User: The target is a Sphingomonas nucleotidyltransferase: MLTSDLRETLVMTVDAMRDAQDPWWVISSAAVALHGVTPIEVGDVDVLMSVVDARRLMDRLGVVPIEDGASPMFRSMLFGRWETPPLVVEIMAGV

The starting binder is a nanobody, numbered sequentially along its chain: QVQLQESGGGLVQPGGSLRLSCAASGSIFTLDIMGWYRQAPGKQRELVAAINKGGGTAYADSVKGRFTISRDNAKNTVYLQMNSLKPEDTAVYYCTAISKRRRYMYWGQGTQVTVSS

Model: Every structure and binding outcome here is a computer prediction, not a measurement.

User: What does changing binder tyrosine 104 to serine do to the interaction?

Model: Nothing notable; the predicted interaction holds. Tyr104, in the CDR3 loop, rests against target Ser71, whereas serine only grazes target Gly69 and Phe79. The ring seems dispensable, and the starting design remains the running best.

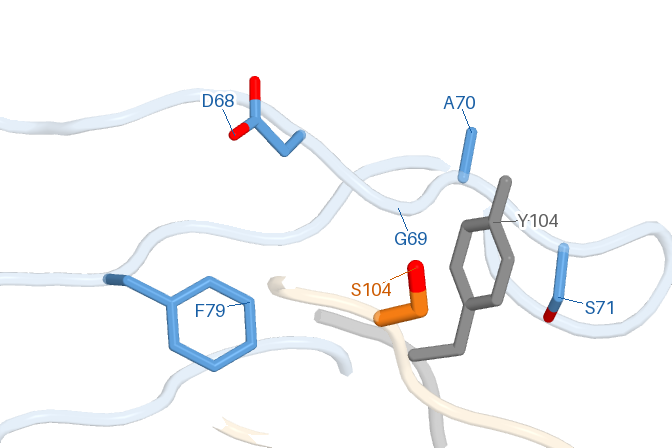
Tyrosine 104 to serine, with the old side chain gray, the new one orange, and target residues including Gly69, Ser71 and Phe79 blue. These views use one predicted model apiece and draw its polar contacts as dashes; the text goes by what most predictions agree on, which may be fewer bonds.

User: Rate tyrosine 59 to phenylalanine as positive, negative or null for affinity.

Model: Null, by prediction, so it is not kept. Either ring at this CDR2 position only brushes target Trp25, suggesting that the hydroxyl adds little.

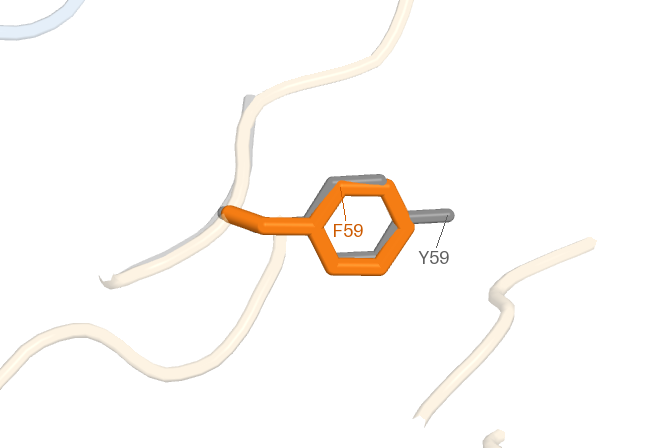
Tyrosine 59 to phenylalanine, with no target residue near enough to draw.

User: Is the methionine 105 to valine variant a weaker or stronger partner?

Model: Stronger, the prediction says. In CDR3, Met105 lies against target Phe74 and Met77. Valine keeps Met77, meets target Ser71 and Val95, and forms a backbone hydrogen bond with target Ala70. The shorter side chain may let the backbones approach. This becomes the running best.

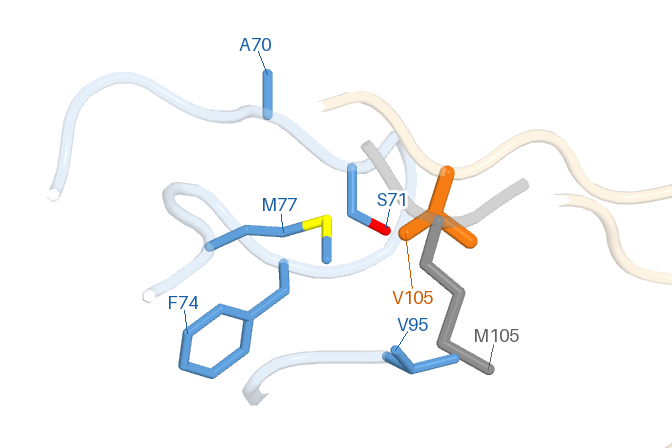
Methionine 105 to valine, with target Ala70, Ser71, Phe74, Met77 and Val95.

User: Does valine 105 to phenylalanine improve or worsen the fit?

Model: Predicted binding worsens. The ring reaches target Met77, Phe79, Met92, Ala93 and Gly94, but the Ala70 bond disappears, as do hydrogen bonds from binder Asn52 to target Asp46 and binder Thr57 to target Ser28. Those losses may outweigh the added packing, and valine stays.

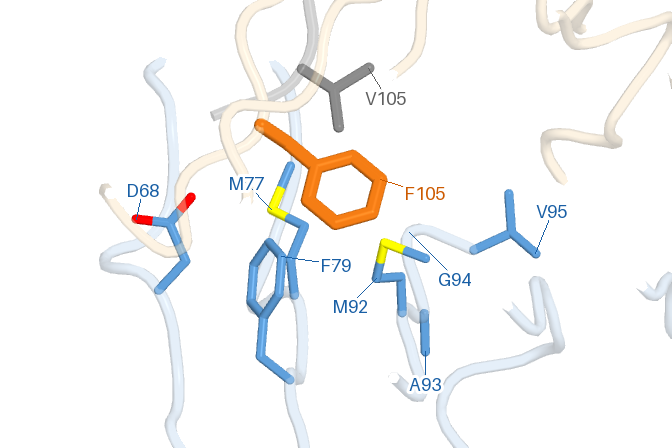
Valine 105 to phenylalanine, with target Met77, Phe79 and Met92.

User: Is combining asparagine 52 to glycine, glycine 54 to proline and valine 105 to phenylalanine good or bad news?

Model: Good news for predicted binding, and all three enter the running best. In CDR2, Gly52 gives up the bond to target Asp46, while Pro54 settles against target Ser29 and Ile40, where glycine offered little contact. The binder shifts, gaining backbone hydrogen bonds from its Gly56, Tyr59 and Phe105 to target Ser28, Trp25 and Asp68, respectively. Since phenylalanine alone does worse, one or both CDR2 replacements probably allow a pose that accommodates it.

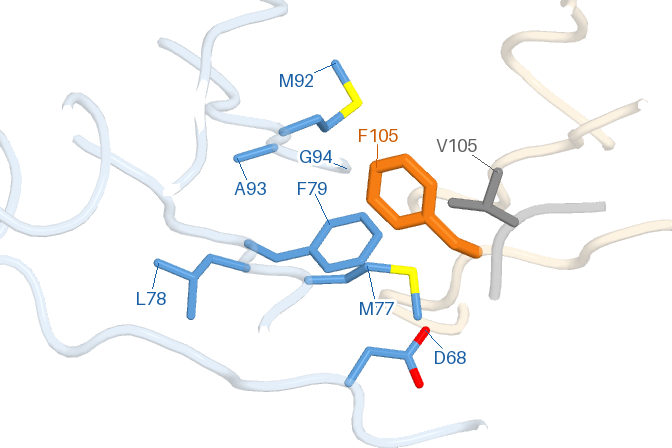
Valine 105 to phenylalanine in the combined variant, with target Asp68, Met77, Phe79 and Met92.

User: Describe how the arginine 103 to isoleucine variant binds compared with the running best.

Model: It is predicted to bind about equally, so arginine stays. Both side chains lean from CDR3 onto target Ile66 and Phe79. Isoleucine removes a positive charge near target Arg81, but binder Tyr37 and Arg45 lose contact with target Val95, perhaps cancelling any benefit.

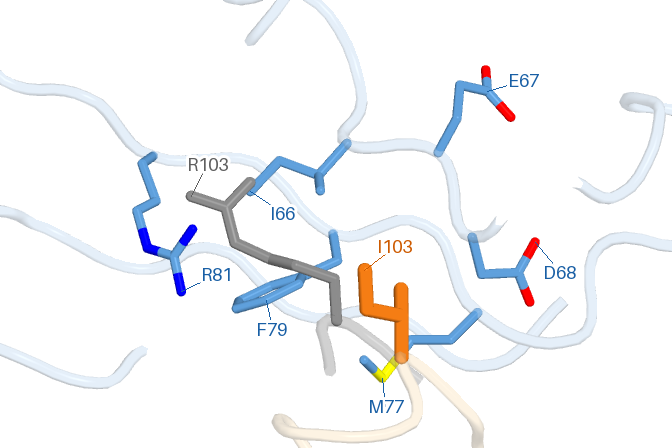
Arginine 103 to isoleucine, with target Ile66, Phe79 and Arg81.

User: What does phenylalanine 105 to tryptophan do to the interaction?

Model: The modelled interaction holds steady, and phenylalanine stays. Tryptophan covers the same largely hydrophobic patch and adds target Leu48, but loses the backbone bond to target Asp68. There seems to be room for a larger ring, without a net reward.

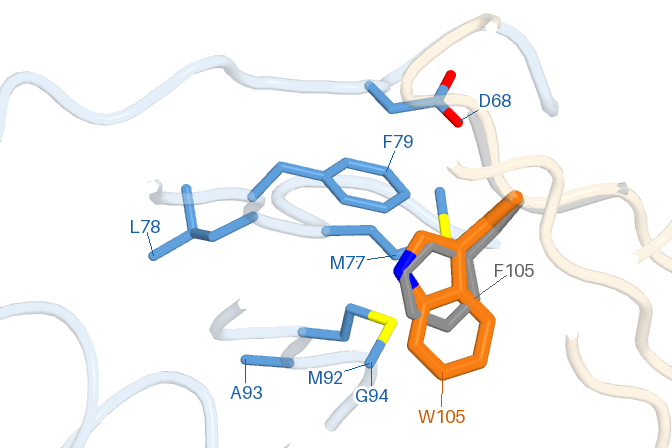
Phenylalanine 105 to tryptophan, with target Met77, Phe79 and Met92.

User: Rate glycine 55 to valine, tyrosine 59 to alanine and serine 99 to alanine together.

Model: Strongly negative for predicted affinity, so none is kept. Val55, like glycine, only skims target Ser28, Ser29 and Val32. Ala59 retains the backbone bond to target Trp25, and Ala99 loses a faint touch on target Phe79. Binder Gly56 loses its bond to Ser28, and binder Lys100 its packing against target Glu90. Valine may restrict a CDR2 turn that needs glycine's flexibility, but no replacement is isolated.

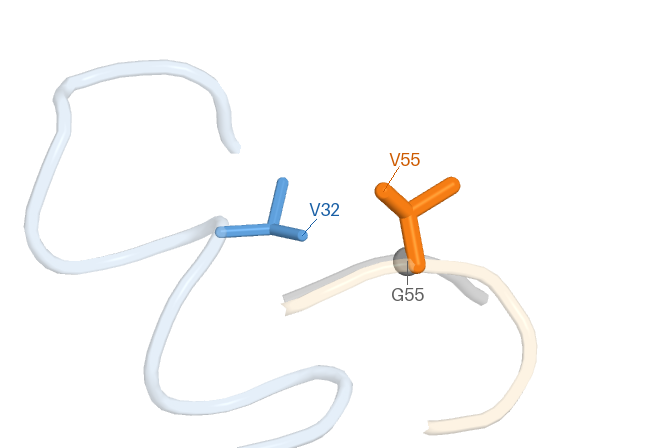
Glycine 55 to valine, with target Val32.

User: Do leucine 31 to isoleucine, arginine 103 to tyrosine and phenylalanine 105 to methionine make a weaker or stronger partner?

Model: Apparently neither, as modelled, and the running best stands. Neither residue at CDR1 position 31 steadily touches the target, and Tyr103 meets target Ile66, Phe79 and Arg81 as arginine does. Met105 keeps only target Met77. Relief of charge repulsion at 103 might offset that lost packing.

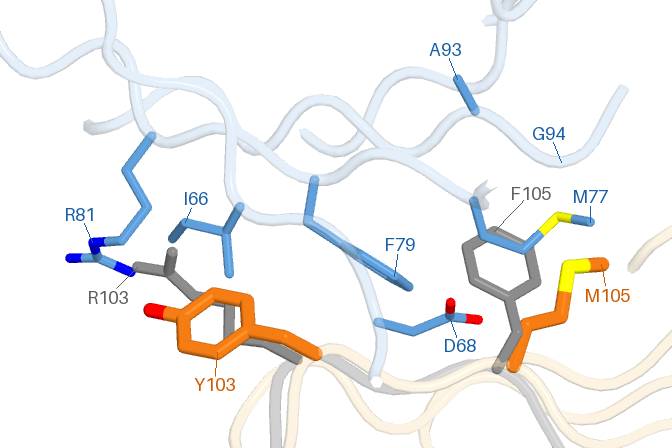
Phenylalanine 105 to methionine and arginine 103 to tyrosine, with target Ile66, Met77, Phe79 and Arg81.

User: Do threonine 57 to arginine, tyrosine 104 to arginine and phenylalanine 105 to leucine improve or worsen the fit?

Model: Computed binding worsens, and the variant is dropped. Arg57 loses threonine's light contact with target Val26 and Ile27, while Arg104 gains a salt bridge to target Asp68. Leu105 still touches target Met77 but no longer reaches Phe79, Met92, Ala93 or Gly94. The thinner packing may contribute, though this variant cannot separate the effects.

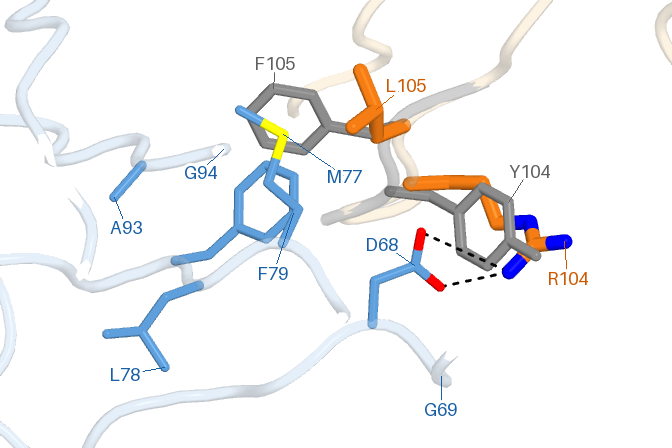
Phenylalanine 105 to leucine and tyrosine 104 to arginine, with target Asp68, Met77 and Phe79.

User: Is tyrosine 104 to arginine alone good or bad news?

Model: It is good news for predicted binding and joins the running best. Tyrosine merely rests against target Asp68, whereas arginine forms a salt bridge with it and contacts target Ala70. Charge pairing probably explains the gain, and the previous setback now points to the replacement at 57, at 105, or both.

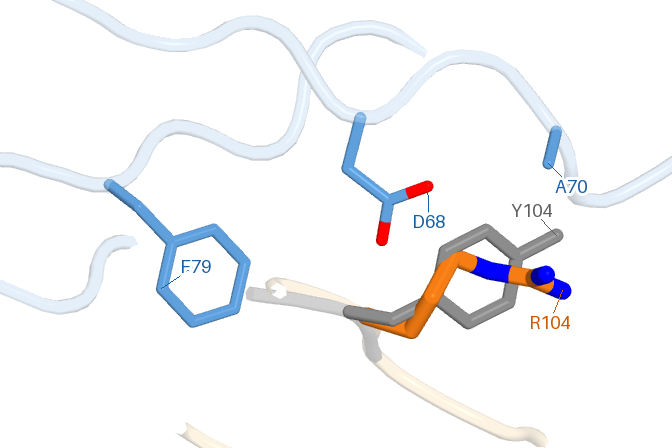
Tyrosine 104 to arginine, with target Asp68, Ala70 and Phe79.

User: How does a variant with proline 54 to lysine, threonine 57 to glutamine and phenylalanine 105 to tyrosine compare with the running best?

Model: It is expected to bind far more weakly and is set aside. Lys54 still meets target Ser29, and Gln57 remains peripheral. Tyr105 loses target Phe79, Met92 and the Asp68 bond, while binder Arg45 and Gly56 lose their hydrogen bonds to target Gly94 and Ser28. A hydroxyl may suit the hydrophobic patch poorly, or CDR2 may miss proline's rigidity.

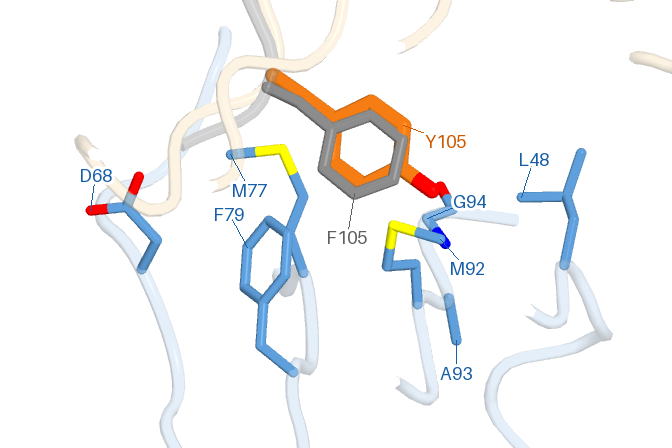
Phenylalanine 105 to tyrosine, with target Asp68, Met77, Phe79 and Met92.

User: What do isoleucine 51 to serine, serine 99 to leucine and phenylalanine 105 to leucine do to the interaction?

Model: They loosen it greatly in the prediction, so none carries forward. Position 51 grazes target Ile27 either way, Leu99 finds no steady contact, and Leu105 retains only target Met77. Binder Arg45 and Gly56 again lose their hydrogen bonds. Reduced packing and altered loop shapes are both plausible causes.

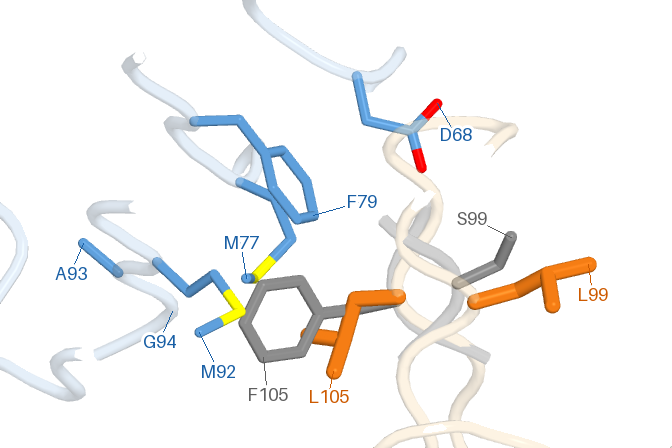
Phenylalanine 105 to leucine and serine 99 to leucine, with target Met77, Phe79 and Met92.

User: Rate tyrosine 59 to aspartate, isoleucine 98 to threonine and phenylalanine 105 to tryptophan together.

Model: Strongly negative for computed affinity, leaving the running best unchanged. Ile98 in CDR3 nestles against target Phe79 and Met92, while the smaller, polar threonine scarcely reaches Met92. Asp59 keeps its backbone bond to target Trp25, but binder Gly56 loses its bond to target Ser28. Trp105 covers the usual patch and is tolerated alone in an earlier variant, so suspicion falls on 59 and 98.

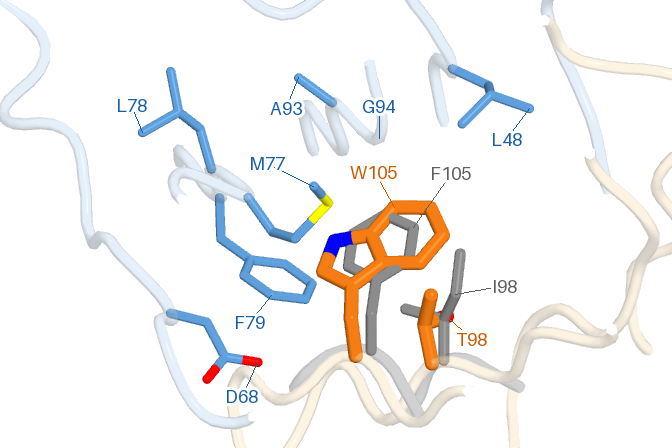
Phenylalanine 105 to tryptophan and isoleucine 98 to threonine, with target Leu48, Met77 and Phe79.

User: Do lysine 100 to aspartate, arginine 104 to glycine and phenylalanine 105 to leucine make a weaker or stronger partner?

Model: A far weaker one, by prediction, and it is discarded. The binder cannot be placed reliably, so its new contacts are unknown. In the running best, Lys100 pairs with target Asp44 and Asp46, and Arg104 with target Asp68. Removing both positive charges, adding a negative one and shrinking residue 105 could all contribute.

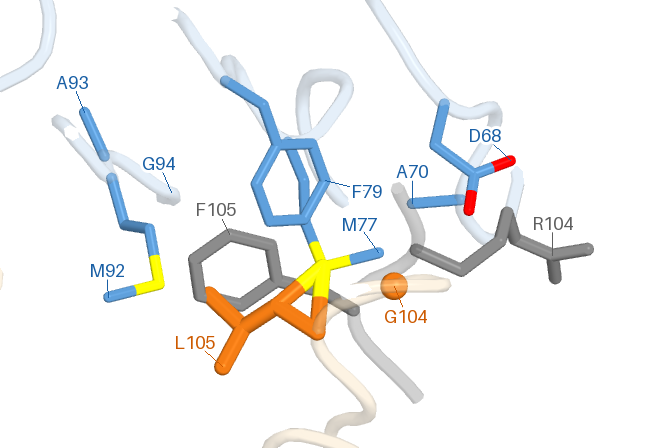
Phenylalanine 105 to leucine and arginine 104 to glycine, with target Asp68, Ala70, Met77 and Phe79.

User: Does arginine 103 to asparagine improve or worsen the fit?

Model: Predicted binding is essentially unchanged, so arginine stays. Asparagine keeps contact with target Ile66 and Phe79 while shedding both the packing and the like charge at target Arg81. Charge seems to matter little here.

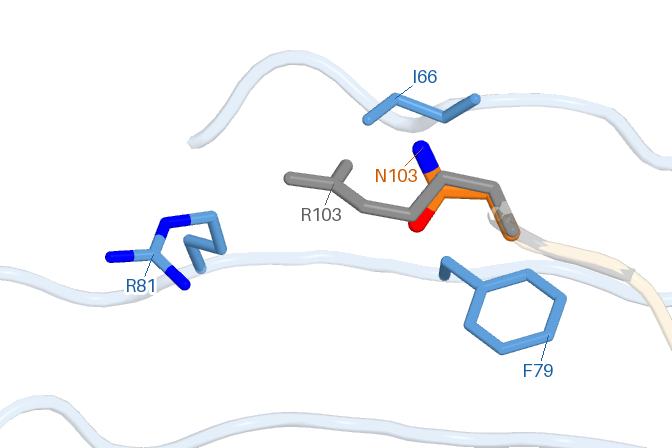
Arginine 103 to asparagine, with target Ile66, Phe79 and Arg81.

User: Which design is best overall?

Model: The one carrying asparagine 52 to glycine, glycine 54 to proline, tyrosine 104 to arginine and methionine 105 to phenylalanine. Its interface is confidently modelled, and it is predicted to bind far better than the start.

Its sequence is: QVQLQESGGGLVQPGGSLRLSCAASGSIFTLDIMGWYRQAPGKQRELVAAIGKPGGTAYADSVKGRFTISRDNAKNTVYLQMNSLKPEDTAVYYCTAISKRRRRFYWGQGTQVTVSS

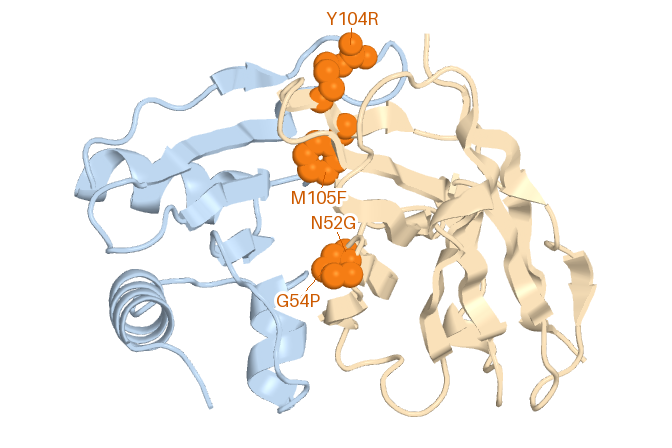
The final complex, with the target pale blue, the binder pale orange and side chains that differ from the start as orange spheres.

User: What does this target want from a binder?

Model: The predictions favor a CDR3 with positive charges facing target aspartates: Lys100 at Asp44 and Asp46, and Arg104 at Asp68, though only the latter's benefit is isolated. Hydrophobic binder Ile98 and Phe105 cover the target patch of Met77, Phe79 and Met92. The choice at 105 depends on context: valine does better with the original CDR2, while phenylalanine or tryptophan works alongside Gly52 and Pro54. Binder position 103 accepts varied side chains.

The favored pose also has backbone bonds from binder Gly56 and Tyr59 to target Ser28 and Trp25, with framework residues Leu47 against target Trp25, and Arg45 and Trp107 against target Phe74. The predictions disfavor combinations that break the Gly56 bond, strip the positive charges at 100 and 104, or put leucine or tyrosine at 105 or threonine at 98, although none of these is shown to be harmful alone.